# Residue replacements in a nanobody against a Legionella BON domain protein

The target was a BON domain-containing protein from Legionella, possibly represented here by only part of its full chain.

Target sequence: MSKVTMKVSNGTIYLSGEVDSDKDFENIVTLAESTAGVTAVNVDNLFVKDNHQSLADLYLTAKIKGTLIRKNILDKNFSAWTIDIKTQNGHVYLTGQADSVINKQAILDTVKSITEVKTIDDNL

Starting nanobody (VHH) sequence: QVQLVESGGALVQPGGSLRLSCAASGFTFRIFQMRWYRQAPGKEREWVAGMASNGGYTSYEDSVKGRFTISRDDARNTVYLQMNSLKPEDTAVYYCNVNSGGDYWGQGTQVTVSS

Modelled complex:
């Protein structure tokens, strides 16, 4: 059972409490990162009960997804997405099909702008 | 490489107390969430307690709330489980767990609660 408290202060969203799974962690952080006006999301006090993936990687994936949504590059409705984003130790793997060459470039530029990203494996 | 080494398991009588330790190495301990699990004979491994990174939030399985306390010492790279008011149903091998680029487990320490 997920119990998450959200507090907003000076452009930072603070998430605290617990979520049930890695997927729930990624989803709630993506939502927070996708919010207009957000400059940071703090998860130091957000516990994941059923955790099997690196939280740093889950966070980076969520930050990428949320930023792409916030910049209107990808739809907030994930079922409309034709790309997949995965991370491992700061290495970002992009697969699937971008909507256009312009859309692909916007995705790549956005991912490159995120300081935690070490490399990009572009299979779009 | 990540290493987790549990210790402190023992045979105790019902109502007794134990403190388990998990010494951790091979990762930046203070920024990772730490967990205790247990596995009784013939049962699936079950989550017992967990602690968010850098100390704020703790969470417990319902049957151990009020009896068990998870804590951490970031200077010693160690997570603890203080177990009070122990019951026979707490008998299990106790494991600590971290996810730091992979899902890592210790070898476990046996806790036996029997009169």
């Amino acid at each position: 059972m997920s119990k998450v408290t959200m507090k907003v202060s000076n452009g930072t969203i603070y998430l605290s409490g617990e979520v049930d799974s890695d997927k729930d962690f990624e989803n709630i952080v993506t939502l927070a990162e996708s919010t207009a006006g957000v400059t940071a999301v703090n998860v130091d006090n957000l516990f994941v009960k059923d955790n099997h993936q690196s939280l740093a990687d889950l966070y980076l994936t969520a930050k990428i997804k949320g930023t792409l949504i916030r910049k209107n590059i990808l739809d907030k409705n994930f079922s409309a997405w034709t790309i997949d984003i995965k991370t491992q130790n700061g290495h970002v793997y992009l697969t699937g099909q971008a909507d256009s060459v312009i859309n692909k470039q916007a995705i790549l530029d956005t991912v490159k702008s995120i300081t935690e990203v070490k490399t990009i494996d572009d299979n779009l | 490489q990540v290493q987790l080494v549990e210790s402190g398991g023992a045979l105790v009588q019902p109502g007794g107390s134990l403190r388990l330790s998990c010494a951790a190495s091979g990762f930046t301990f203070r920024i990772f969430q730490m967990r205790w699990y247990r596995q009784a004979p013939g049962k699936e491994r079950e989550w017992v307690a967990g602690m968010a990174s850098n100390g704020g939030y703790t969470s417990y399985e319902d049957s151990v709330k009020g009896r068990f306390t998870i804590s951490r010492d970031d200077a010693r790279n160690t997570v603890y489980l203080q177990m009070n008011s122990l019951k026979p149903e707490d008998t299990a091998v106790y494991y600590c767990n971290v996810n730091s680029g992979g899902d890592y487990w210790g070898q476990g320490t046996q806790v036996t609660v029997s009169s």

The site on the target consisted mostly of loops: G17 and E18, the stretch from V43 to S54, and N89. Target L55, A56 and Y59 added a helical portion. Residues are numbered sequentially along each chain, without an antibody numbering scheme.

All structures and binding effects described here were computed, and none should be taken as an experimental result. Each variant was built from, and compared with, the best design up to that point, called the baseline. Replacements were always in the binder.

## Variant 1: Y57E and S59R

Predicted affinity decreased with Y57E and S59R. The pair exchanged an aromatic ring and a small hydroxyl group in CDR2 for oppositely charged side chains. Neither the starting design nor the variant could be placed reliably on the target, so no particular contact explained the loss.

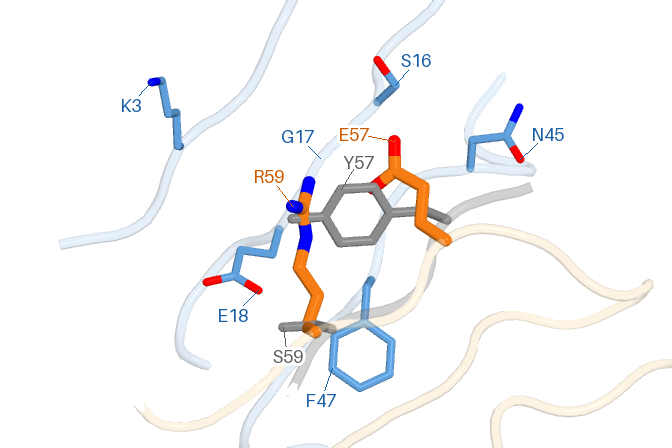
Y57E and S59R near target G17, E18, N45 and F47, with old side chains in gray, new ones in orange and target residues in blue. Dashes in these pictures mark polar contacts in a single prediction; the text goes by what most predictions agree on, which may be fewer bonds.

## Variant 2: A52Y and Y57H

The variant carrying A52Y and Y57H scored below the baseline. It added a bulky ring at one CDR2 position and put a smaller, more polar ring at another. Its binding geometry was uncertain, and the two effects could not be separated.

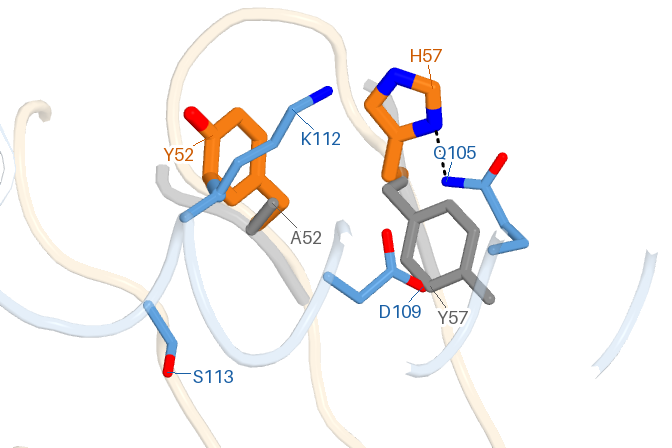
A52Y and Y57H, with the old binder laid onto the new pose, near target Q105, D109, K112 and S113.

## Variant 3: G102R

G102R left predicted binding essentially unchanged. A long, positive side chain in place of a flexible CDR3 glycine did not yield a dependable model of the complex, and the replacement was not kept.

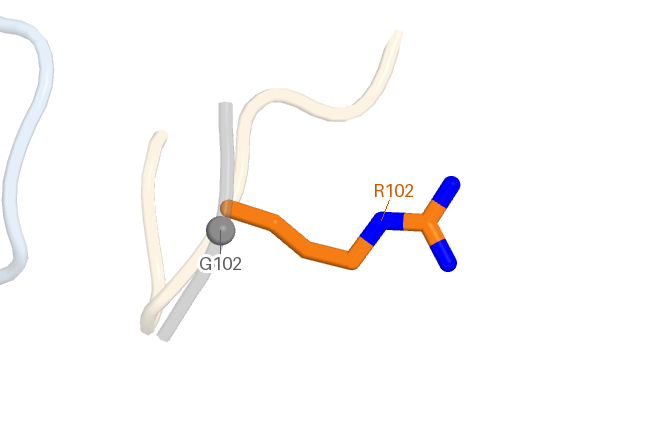
G102R, with no target residue close enough to be drawn.

## Variant 4: Y57N and N99H

Y57N in CDR2 and N99H in CDR3 together gave a predicted loss. One traded an aromatic ring for a short amide, and the other an amide for an imidazole. The complex was again too uncertain for contacts to be assigned.

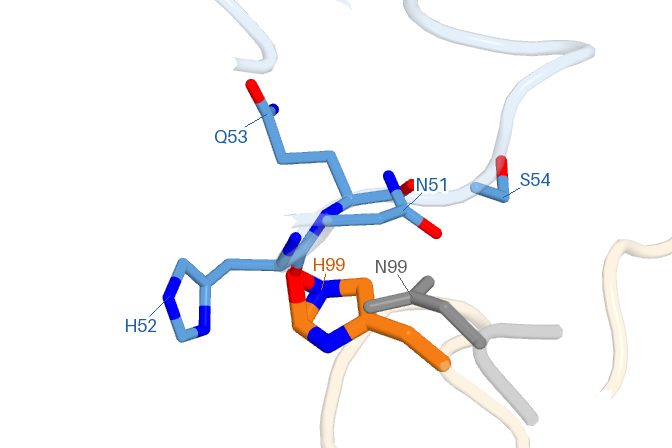
N99H beside target N51, H52, Q53 and S54.

## Variant 5: G56S and Y57N

With G56S and Y57N in CDR2, the nanobody was expected to be a weaker binder. No trustworthy pose emerged. Every variant lacking binder Y57 had scored below the start, which suggested that the tyrosine was useful, although it was never replaced alone. The starting design remained the baseline.

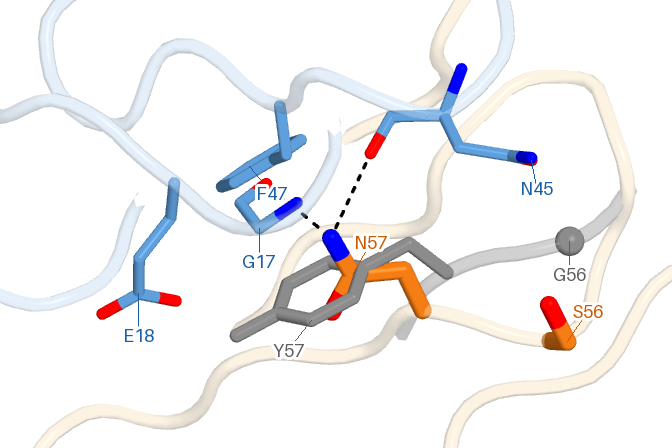
G56S and Y57N near target G17, E18, N45 and F47.

## Variant 6: R35I and S53A

Predicted affinity increased with R35I and S53A, and both were carried forward. The nanobody could now be placed with confidence. Its I35, in CDR1, lay against target F47, a reasonable partner for a branched hydrocarbon, while A53 in CDR2 only grazed target D44. This comparison could not show which replacement was responsible.

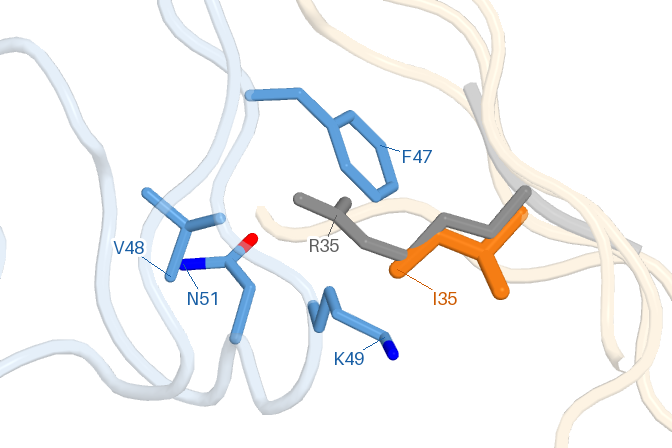
R35I beside target F47, V48, K49 and N51.

## Variant 7: F29S and G101D

F29S and G101D produced a predicted gain and entered the baseline. Position 29 in CDR1 had no consistent contact with the target as either residue. In CDR3, the G101 backbone had hydrogen-bonded to target Q88, whereas D101 only brushed target S54, A56 and N89.

Elsewhere, binder R30 gained a salt bridge with target D44, and binder F32 settled against target V43 and L55. Binder N54 lost a hydrogen bond to target N45, and binder N99 lost its packing and a hydrogen bond with target N51. The benefit may therefore have been indirect, arising from a repositioned CDR1.

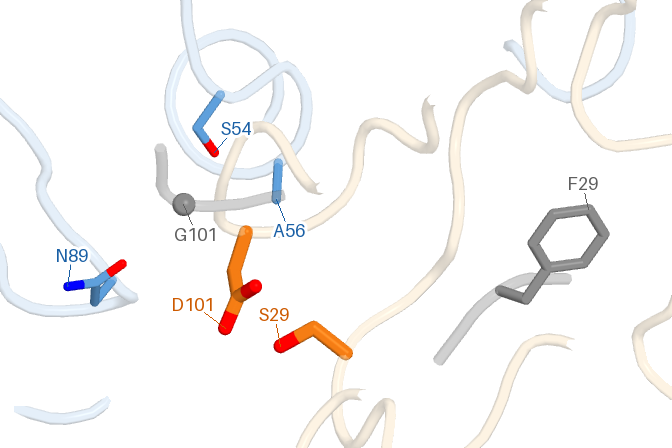
F29S and G101D, shown with target S54, A56 and N89.

## Variant 8: D101G

The reversion D101G scored about level with the baseline, which kept D101. Glycine made the same marginal contacts with target S54, A56 and N89. Binder Y57 gained contact with target N45, while binder S100 lost a main-chain hydrogen bond with target A56. The aspartate thus seemed dispensable, pointing to F29S as the likelier source of the preceding gain.

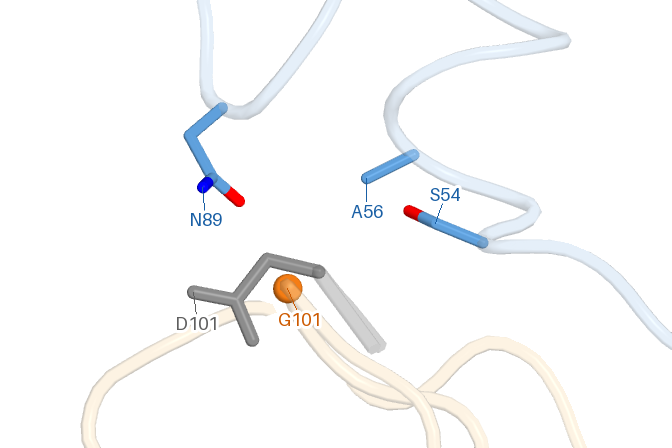
D101G near target S54, A56 and N89.

## Variant 9: N54Y

N54Y in CDR2 greatly improved predicted binding and was adopted. Like the asparagine, the tyrosine rested against target D44 and shared a main-chain hydrogen bond with it, but it no longer lay against target N45. The backbone of binder G56 gained a hydrogen bond to target N45, and binder A53 lost its contacts with target D44. The ring may have favored a better seating of the loop, but these modest changes did not explain the size of the effect.

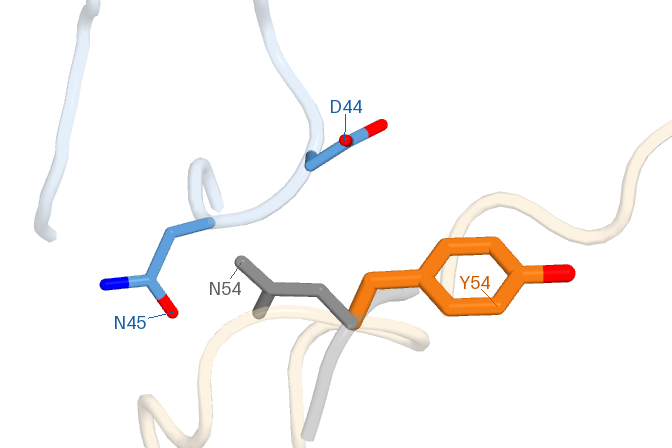
N54Y beside target D44 and N45.

## Variant 10: I35R

With I35R, which restored the original CDR1 residue, the design was expected to be a stronger binder and became the baseline. Arginine preserved the contact with target F47, reached target N51, and hydrogen-bonded to that side chain and to the backbone of target K49 and N51. Binder S100 also gained a main-chain hydrogen bond with target L55, and binder D103 met target H52.

Arginine probably suited this spot because its hydrocarbon stem could cover the phenyl ring while its tip donated hydrogen bonds, which isoleucine cannot do. The result hinted that S53A had driven the gain in variant 6, though the surrounding sequence had since changed.

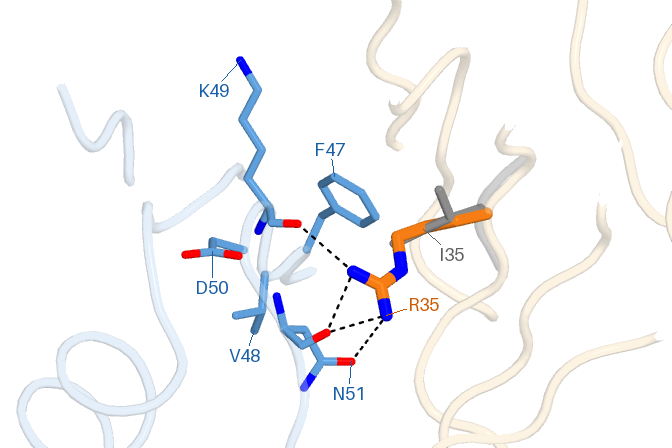
I35R beside the target loop from F47 to N51.

## Variant 11: R35L and S100K

R35L and S100K sharply decreased predicted affinity, and the complex could no longer be modelled reliably. Leucine could not supply the hydrogen bonds that binder R35 had made to target K49 and N51. Lysine put a long, charged side chain where the CDR3 backbone had bonded to target S54, L55 and A56. Either change could have been responsible.

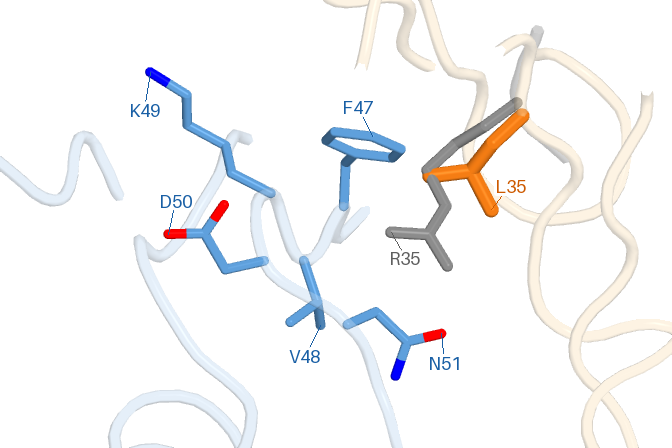
R35L with target F47, V48, K49, D50 and N51.

## Variant 12: R35L and M51S

Combining R35L with M51S gave a variant that scored far below the baseline. L35 still touched target F47 but made none of the arginine's hydrogen bonds. Binder N99, S100 and D103 also lost contacts with target N51, L55 and H52, respectively. Binder position 51, in CDR2, only skimmed target F47 before and after. The contacts implicated R35L, although losing methionine might also have altered the nanobody's own structure.

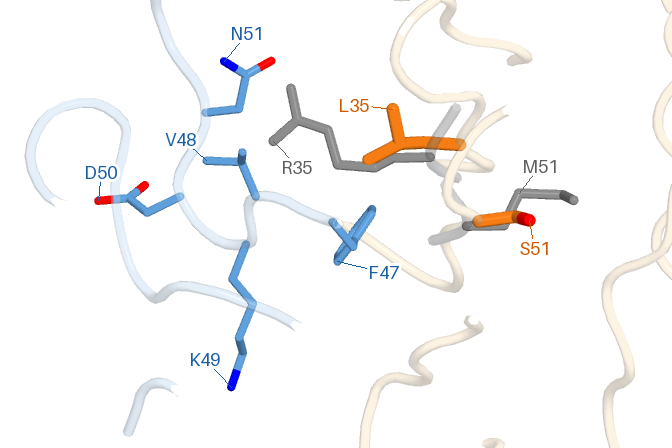
R35L and M51S near target residues F47 through N51.

## Variant 13: Y54E and S100L

Y54E and S100L brought a large predicted loss. E54 kept the main-chain bond with target D44 but placed its negative charge near that aspartate, and the salt bridge from binder R30 disappeared. L100 retained the backbone bond to target S54 while losing those with target L55 and A56, and binder F32 withdrew from target V43 and A56. Charge repulsion and a displaced CDR3 were both plausible causes.

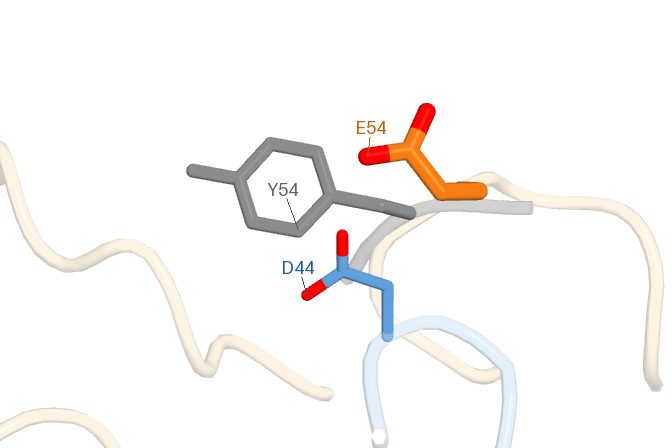
Y54E beside target D44.

## Variant 14: R35N and G55H

After R35N and G55H, predicted binding was greatly reduced. N35 contacted only target F47, suggesting that polarity without arginine's reach was insufficient. In CDR2, H55 leaned on target N45, which glycine had scarcely touched, but binder G56 lost its hydrogen bond to that residue. The hydrogen bond from binder Q33 to target N51 and the contact of framework W47 with target K49 also vanished. Neither replacement could be singled out.

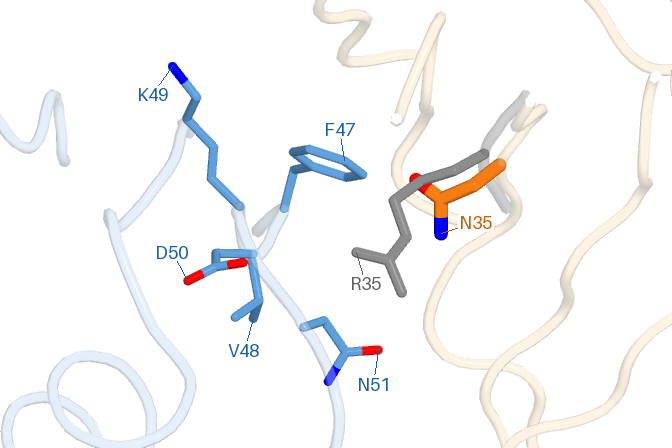
R35N near the target segment from F47 to N51.

## Variant 15: Q33Y and G56Q

The design with Q33Y and G56Q was expected to be a much weaker binder, and its placement became uncertain. Binder Q33, in CDR1, had nestled among target F47, V48, N51 and L55, hydrogen-bonding to the V48 backbone and to N51. A tyrosine may not have fitted there. Glutamine at position 56 may also have disfavored the CDR2 conformation that let glycine bond to target N45.

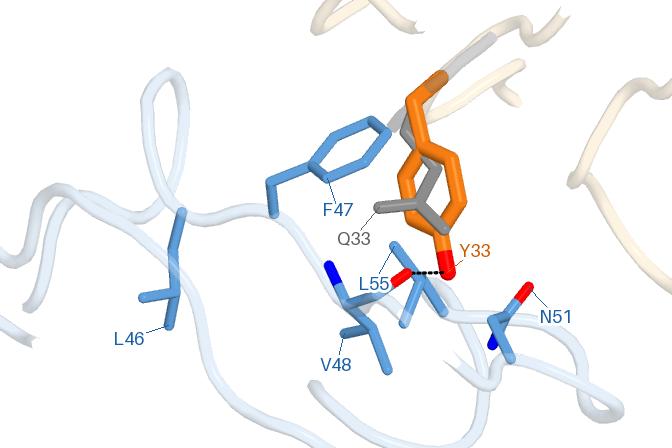
Q33Y with target L46, F47, V48, N51 and L55.

## Variant 16: R30K and R35Y

R30K and R35Y, both in CDR1, caused a steep decrease in predicted affinity. Despite keeping the positive charge, K30 hardly reached target D44 and formed no salt bridge. Y35 lay against target F47 and N51 and bonded to the backbone of target V48, but did not reproduce the arginine's hydrogen bonds. Binder Q33 gained a bond to the backbone of target L46 while losing its packing with target V48 and its bond to target N51. Arginine's particular geometry may have mattered at either position or both.

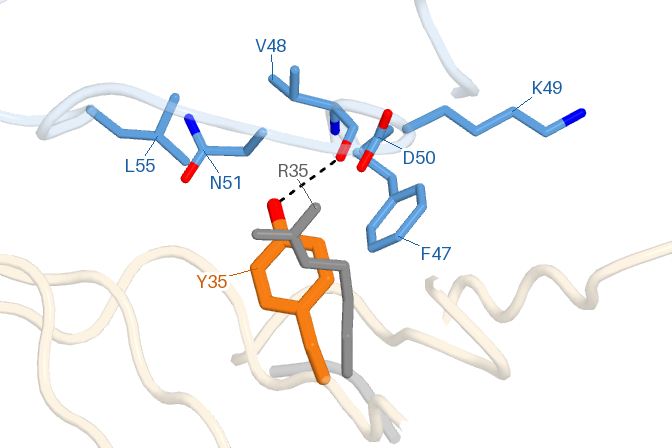
R35Y with target F47, V48, K49, D50, N51 and L55.

## Variant 17: S100N

S100N alone scored far below the baseline. The CDR3 backbone at this position still bonded to target S54, but no longer to target L55 or A56. Binder R35 lost its bond to target K49, and binder N99 and D103 lost packing against target N51 and H52, respectively. New contacts from binder G55 and Y57 to target D44 and N45 evidently did not compensate. Together with the lysine and leucine variants, this suggested that a small side chain at position 100 let the backbone approach the target helix.

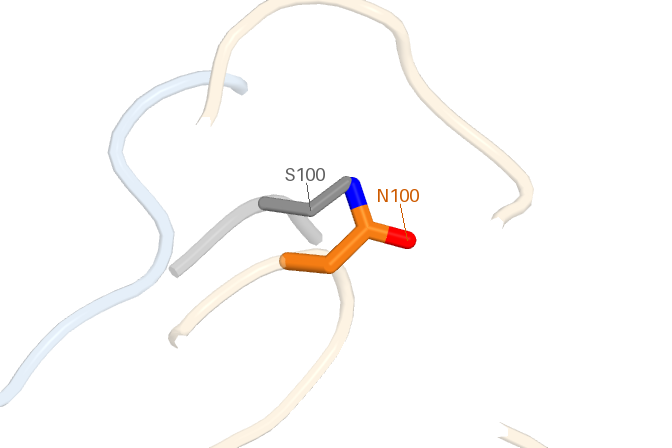
S100N, with no target residue near enough to be drawn.

## The final design

The best design overall was variant 10, which differed from the start by F29S, S53A, N54Y and G101D, with R35 restored. Its predicted binding was greatly improved over the starting nanobody, and its interface was modelled with confidence.

Final sequence: QVQLVESGGALVQPGGSLRLSCAASGFTSRIFQMRWYRQAPGKEREWVAGMAAYGGYTSYEDSVKGRFTISRDDARNTVYLQMNSLKPEDTAVYYCNVNSDGDYWGQGTQVTVSS

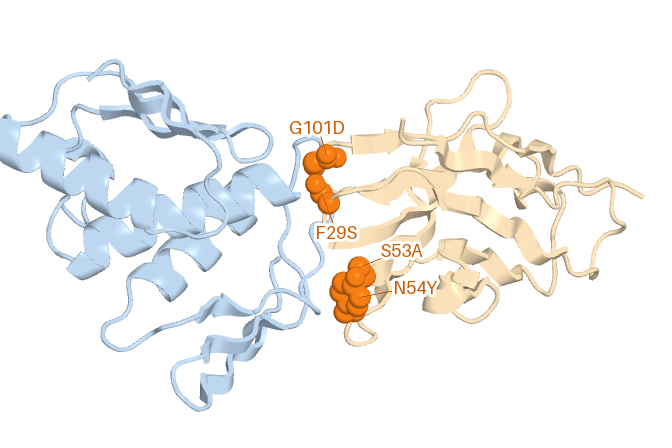
The whole final complex, with the target in pale blue, the binder in pale orange and side chains that differ from the start as orange spheres.

## What the predictions favored for this target

CDR1 carried much of the modelled interface. The predictions favored arginine at binder position 35, covering target F47 while hydrogen-bonding to target K49 and N51, with glutamine at 33 fitted into the same loop. Binder R30 paired with target D44, and binder F32 covered the hydrophobic patch of target V43, L55, A56 and Y59. Serine appeared preferable to phenylalanine at 29, probably indirectly.

In CDR2, the clearest preference was for tyrosine at 54, beside target D44. The best design also had alanine at 53 and kept glycines at 55 and 56. Its Y57 and S59 each hydrogen-bonded to target E18 and joined framework W47 around target F47. In CDR3, serine at 100 suited backbone pairing with target L55 and A56, and N99 supplied an amide for target N51 and the nearby backbone. Position 101 accepted either glycine or aspartate.

The predictions argued most directly against enlarging binder S100 or giving up the reach and hydrogen bonds of binder R35. On the less certain evidence of paired replacements, they also disfavored a negative charge next to target D44, lysine at binder position 30, added bulk at 33, 55 or 56, and removal of the tyrosine at 57.